# Shaping a Helical Minibinder for a Bacterial Cyclase/Dehydrase

The starting design is a three-helix minibinder of 74 residues that lays its third helix along a largely hydrophobic site on its target, a bacterial cyclase/dehydrase.

Target sequence: MELSAEATISQPRDEVFRVYRDELTRLLPYLPNVRGIDVKSRKETGDRVEIVNVWHGGGEIPAAVRAFLSESMLSWTDYAEWNSSDFSCTWRSESHSFSEAVDSRGRNVFVEAGPGRCTIRIGGRIDVAAAKIPGVPRLLAGTIGPAIERFLVKQIQDNVQEVARGVDRFLREKAR

Starting binder: DKEIEKALEKLIEALEKELEEAKKNGDDDPPKAELLEAILKAIKDNDDDPDDKKNDFKLVVVYQFVPRFGFAGV

The binder's first helix leans on target Val65 and Phe68. Its second rests against the target helix bearing Arg150 and Phe151, where binder Glu34 forms a salt bridge with Arg150. The third helix and tail extend from the target loop around Gly135 to target Trp55, Trp76 and Trp91.

All structures and outcomes here are computed predictions, not measurements. Each variant is made from, and compared with, the best design so far, called the baseline.

## The third helix and tail

Due to Phe65Trp + Pro67Asp + Gly73His, the predicted interaction is reinforced, and this variant becomes the baseline. Trp65, whose ring can donate a hydrogen bond, forms one with target Ser95 and trades target Ile133, Ile148 and Leu152 for Phe98. Position 67 moves from target Ile61 to Phe151, and His73 settles against target Trp91. The whole binder also shifts, so no single mutation can take the credit.

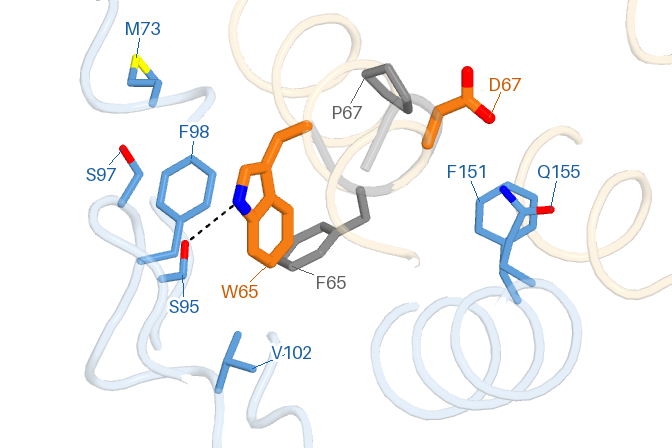
Phe65Trp and Pro67Asp, with old side chains in gray and new ones in orange, near target Ser95, Phe98 and Phe151 in blue. The close-ups each come from a single predicted structure, whose polar contacts are dashed; a bond that most other predictions lack is treated as absent in the text.

In silico, Phe57Trp + Val74Arg should greatly lower affinity for the target, so the baseline stands. Phe57 normally touches target Phe68, and Val74 touches target Val163, but the variant cannot be placed reliably. Extra bulk or a charge in these nonpolar surroundings may be responsible.

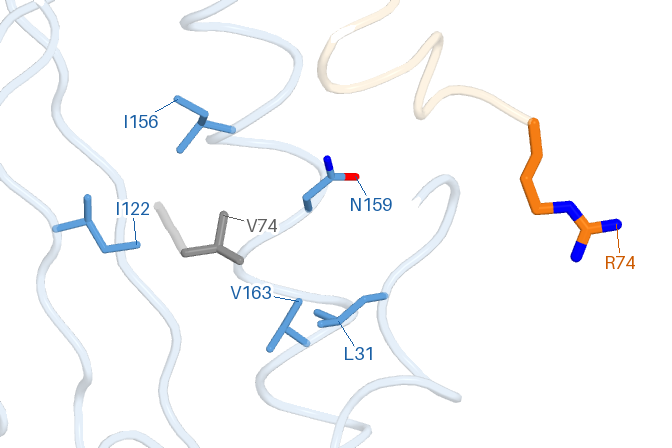
Val74Arg, laid onto the baseline's pose, near target Ile156, Asn159 and Val163.

The mutant Gln64Tyr + Arg68Ile shows enhanced target binding in the prediction, and both mutations are kept. Where glutamine only grazes the target, Tyr64 lies against its Val65 and Leu69. Ile68 gives up arginine's hydrogen bonds to the target backbone but nestles among target Gly57, Gly58, Ile61, Leu74 and Trp76. This region appears to reward nonpolar packing.

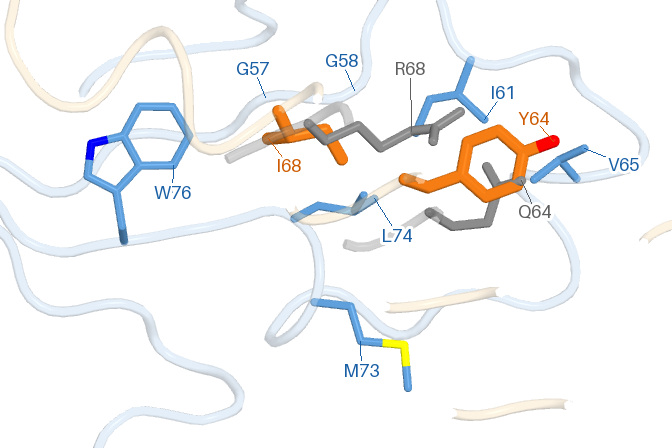
Arg68Ile and Gln64Tyr beside target Ile61, Val65, Leu74 and Trp76.

## The second helix and its neighbors

It seems that Ala7Leu + Glu34Met + Leu35Tyr + Leu59Met, when placed in the baseline, is highly unfavorable to predicted binding, and the set is discarded. No dependable pose emerges, so the cause is uncertain. Methionine cannot keep the salt bridge to target Arg150, and tyrosine may crowd the space Leu35 fills among target Ala147, Ile148 and Phe151.

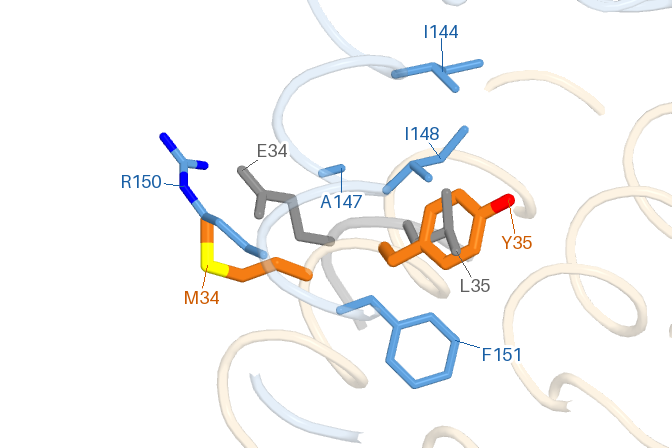
Leu35Tyr and Glu34Met with target Ala147, Ile148, Arg150 and Phe151.

Should Pro31Ala + Lys32Arg + Ala42Ile + Phe71Ser be made, recognition of the target is expected to improve, and all four enter the baseline. Ile42 covers target Pro137, Leu140 and Ile144, a hydrophobic patch that alanine scarcely reaches. Ser71 sheds most of the ring's contacts but makes a backbone hydrogen bond to target Asn159. Either could contribute, while positions 31 and 32 remain on target Phe151.

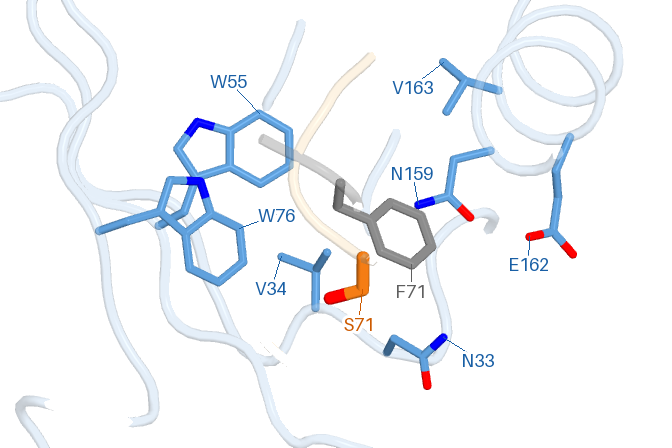
Phe71Ser near target Asn33, Val34, Trp76 and Asn159.

For the Leu11Ser + Arg32Met + Glu34Phe variant, the computed affinity declines steeply, and the baseline is retained. Ser11 loses leucine's hold on target Val65 and Phe68, and Phe34 keeps target Ala147 but forfeits the salt bridge. Met32 still meets target Phe151, making the other two mutations the likelier causes.

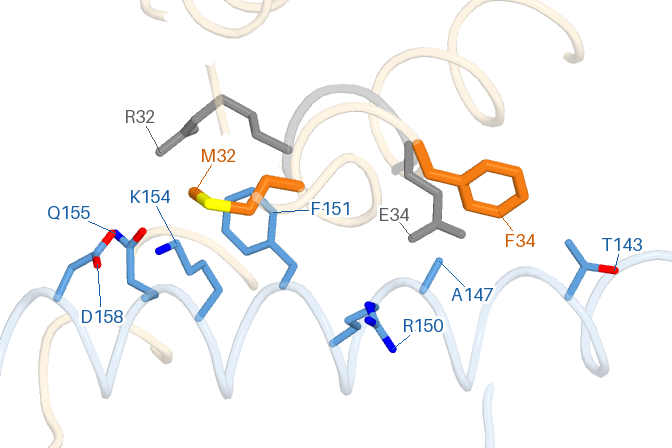
Glu34Phe and Arg32Met opposite target Ala147, Arg150 and Phe151.

## The aromatic pockets and the adjoining rim

Due to Lys58His + Val62Leu + Phe69Tyr, the modelled interaction ends up about as strong as before, and nothing is carried forward. The hydroxyl added at position 69 suits the polar lining of its pocket, and Tyr69 hydrogen-bonds to target Ser93 and Ser104. Leu62 reaches target Phe98 and Ile148, but His58 leaves target Gly135 and other contacts lapse, so gains and losses may cancel.

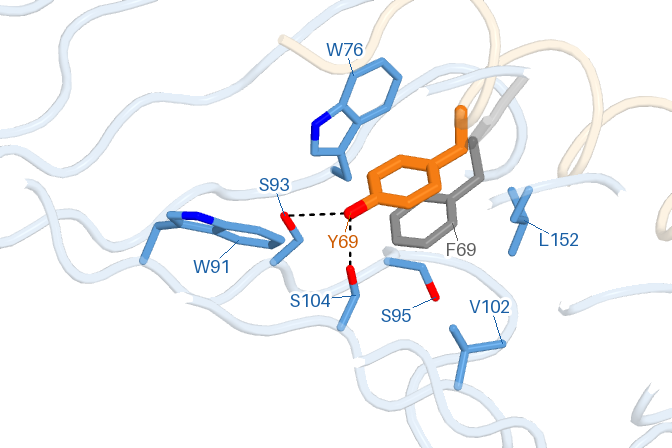
Phe69Tyr among target Trp76, Ser93 and Ser104.

In silico, Ala38Leu + Trp65Phe + Val74Gln should not appreciably alter affinity, leaving the baseline in place. Leu38 gains target Thr143, while Gln74 loses target Tyr20. Phe65 occupies much the same pocket as tryptophan without the hydrogen bond to target Ser95, which suggests that this bond is dispensable here.

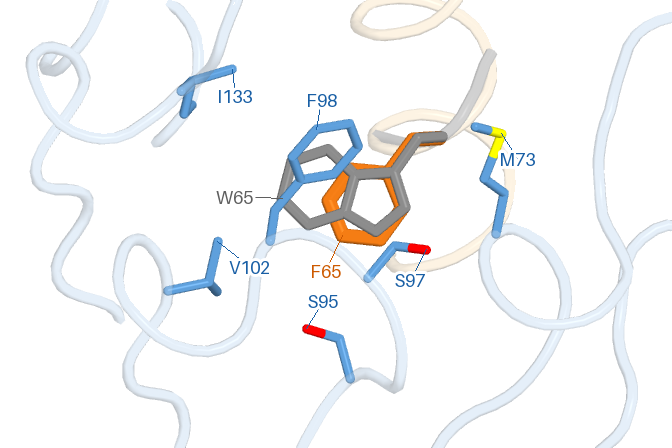
Trp65Phe among target Met73, Ser95, Phe98 and Val102.

The mutant Arg32Gln + Leu59Trp + Val62Met shows greatly diminished predicted binding and is set aside. Gln32 stays on target Phe151, and Met62 makes the same contacts as leucine at that position. Trp59, however, exchanges target Gly135 for Ile144, while binder Ile42 loses Ile144 and binder Lys58 leaves target Pro134 and Gly135. The large ring may be prying the binder from this loop.

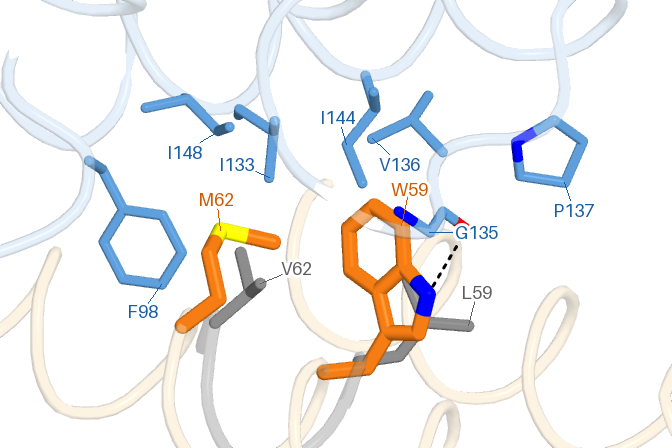
Leu59Trp and Val62Met near target Ile133, Gly135, Val136 and Ile144.

It seems that Ala7Gln + Ala38Leu + Asp49Asn, when placed in the baseline, is favorable to predicted binding, and all three are adopted. Gln7 touches target Phe68 as alanine does, Leu38 reaches target Thr143, and position 49 has no lasting target contact in either form. Since Leu38 also appears in a neutral variant, the contacts do not fully explain the gain.

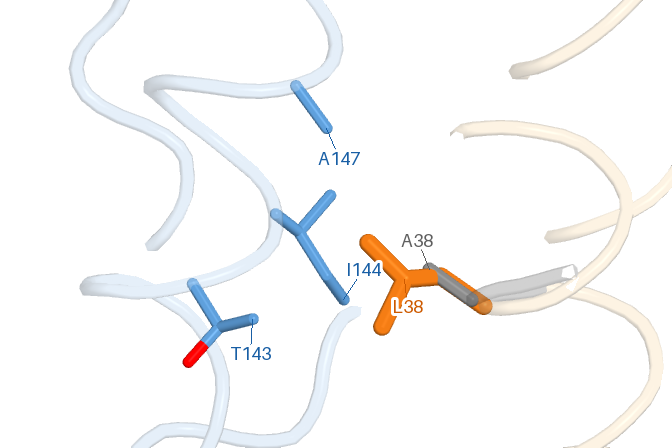
Ala38Leu beside target Thr143, Ile144 and Ala147.

## The faces of the third helix and their supports

Should Val62Tyr + Ile68Trp + Gly70Tyr + Ser71Tyr be made, recognition of the target is predicted to deteriorate, so the baseline remains. Trp68 withdraws from target Gly57, Gly58 and Leu74, perhaps being too large for that recess. Tyr62 adds target Ile148 and Tyr70 hydrogen-bonds to target Asn33, but positions 70 and 71 both lose their backbone hydrogen bonds to target Asn159.

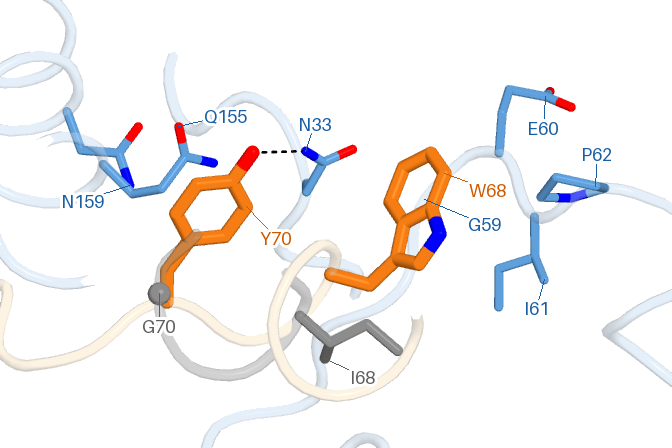
Ile68Trp and Gly70Tyr with target Asn33, Ile61, Pro62 and Asn159.

For the Glu34Gly + Leu38Gly + Leu59Gly + Phe69Lys variant, the modelled affinity declines sharply, and the mutations are dropped. The glycines remove the salt bridge and the packing against target Thr143, Gly135 and Val136, and may also loosen the helices. Lys69 hydrogen-bonds to target Ser95 but abandons target Trp76 and Val102, probably burying a charge where a ring fits better.

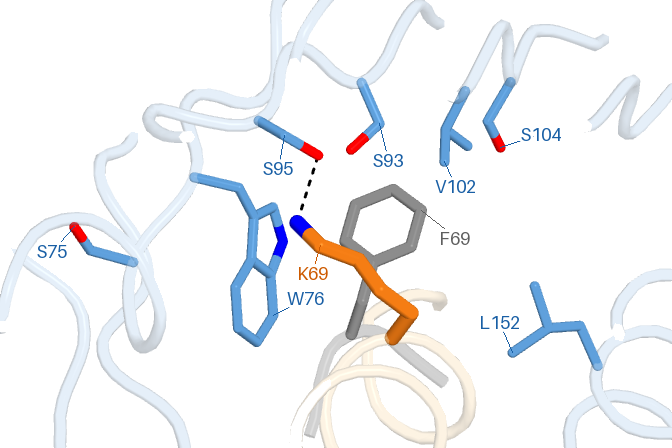
Phe69Lys among target Trp76, Ser95, Val102 and Leu152.

Due to Gln7Leu + Tyr64Pro, the predicted interaction is undermined, and neither mutation is kept. Leu7 still touches target Phe68, and Pro64 still touches target Val65 and Leu69, so their contacts explain little. Proline lacks the backbone NH that a helix uses, and may distort the third helix, where nearby Val62 loses target Ile133.

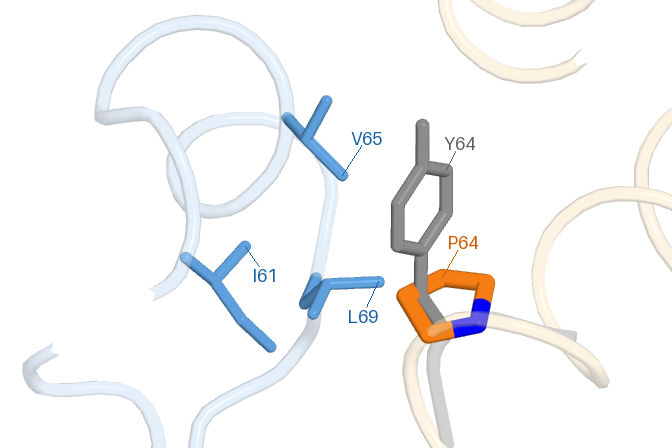
Tyr64Pro beside target Ile61, Val65 and Leu69.

In silico, Ala31Pro + Val62Phe + Val66Ala + Ile68Phe should leave affinity about the same, and the baseline is unchanged. Pro31 picks up target Arg150 and Lys154, and Phe62 reaches target Ile148, which Ala66 releases along with target Leu152. Binder Phe68 keeps target Gly57 and Leu74. The larger residue at 62 may compensate for the smaller one a helical turn away.

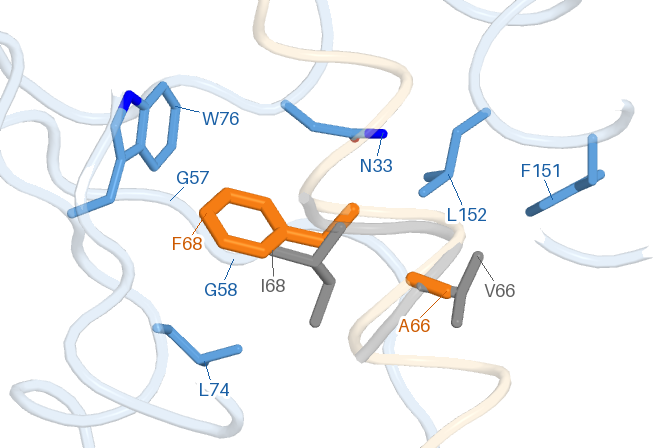
Ile68Phe and Val66Ala near target Gly57, Leu74, Trp76 and Phe151.

The mutant Glu34Trp + Leu38Met + Val66Trp + Asp67Val shows severely diminished computed binding and is not adopted. Met38 and Trp66 touch more of the target, but Trp34 cannot pair with the charge of target Arg150, and Val67 bonds to target Gln155 only through its backbone. The hydrogen bonds from binder Trp65 and Gly70 also disappear. Added bulk apparently fails to repay the lost polar contacts.

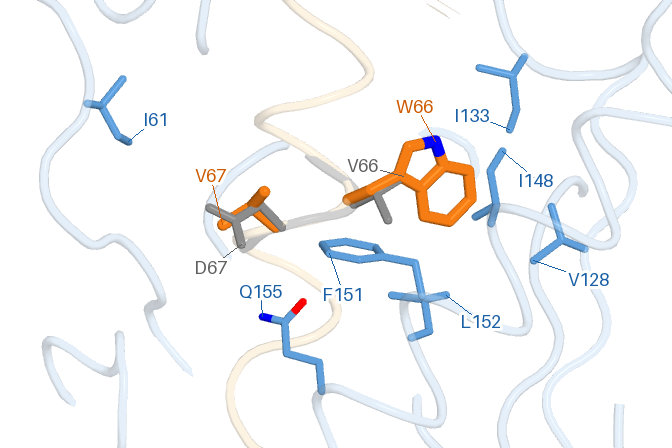
Val66Trp and Asp67Val with target Ile133, Ile148, Phe151 and Gln155.

## The assembled interface

The best design is the baseline established by Ala7Gln + Ala38Leu + Asp49Asn, which is predicted to bind far better than the starting design. It also carries Pro31Ala, Lys32Arg, Ala42Ile, Gln64Tyr, Phe65Trp, Pro67Asp, Arg68Ile, Phe71Ser and Gly73His.

Final binder: DKEIEKQLEKLIEALEKELEEAKKNGDDDPARAELLELILKIIKDNDDNPDDKKNDFKLVVVYYWVDIFGSAHV

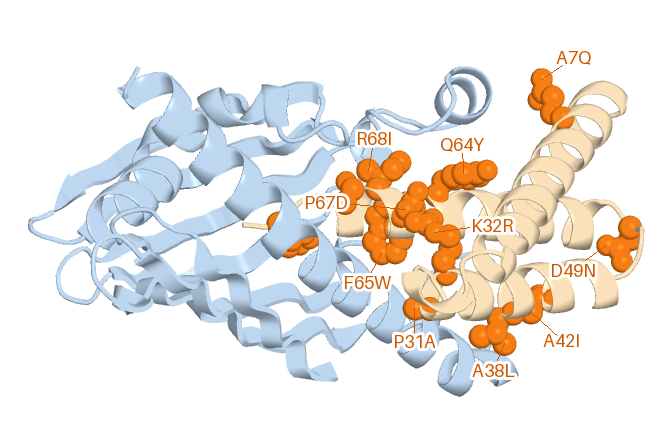
The final complex, with the target in pale blue, the binder in pale orange and side chains that differ from the start as orange spheres.

Because every variant combines mutations, preferences at single positions are inferences. The predictions favor a largely hydrophobic third helix, with Tyr64 against target Val65 and Leu69, tryptophan or phenylalanine at 65 beside target Phe98, isoleucine or phenylalanine at 68 against target Leu74, and phenylalanine or tyrosine at 69 beside target Trp76. Polar contacts complete the fit: binder Asp67 bonds to target Gln155, and small residues at 70 and 71 let the backbone bond to target Asn159.

Around this core, the predictions favor binder Glu34 paired with target Arg150, and aliphatic side chains at binder positions 11, 35, 38, 42 and 59. Every variant that replaces Glu34 or Leu59 is predicted to bind far worse. The predictions also argue against proline at 64, tryptophan at 66 or 68, lysine at 69, and bulky rings at 70 and 71.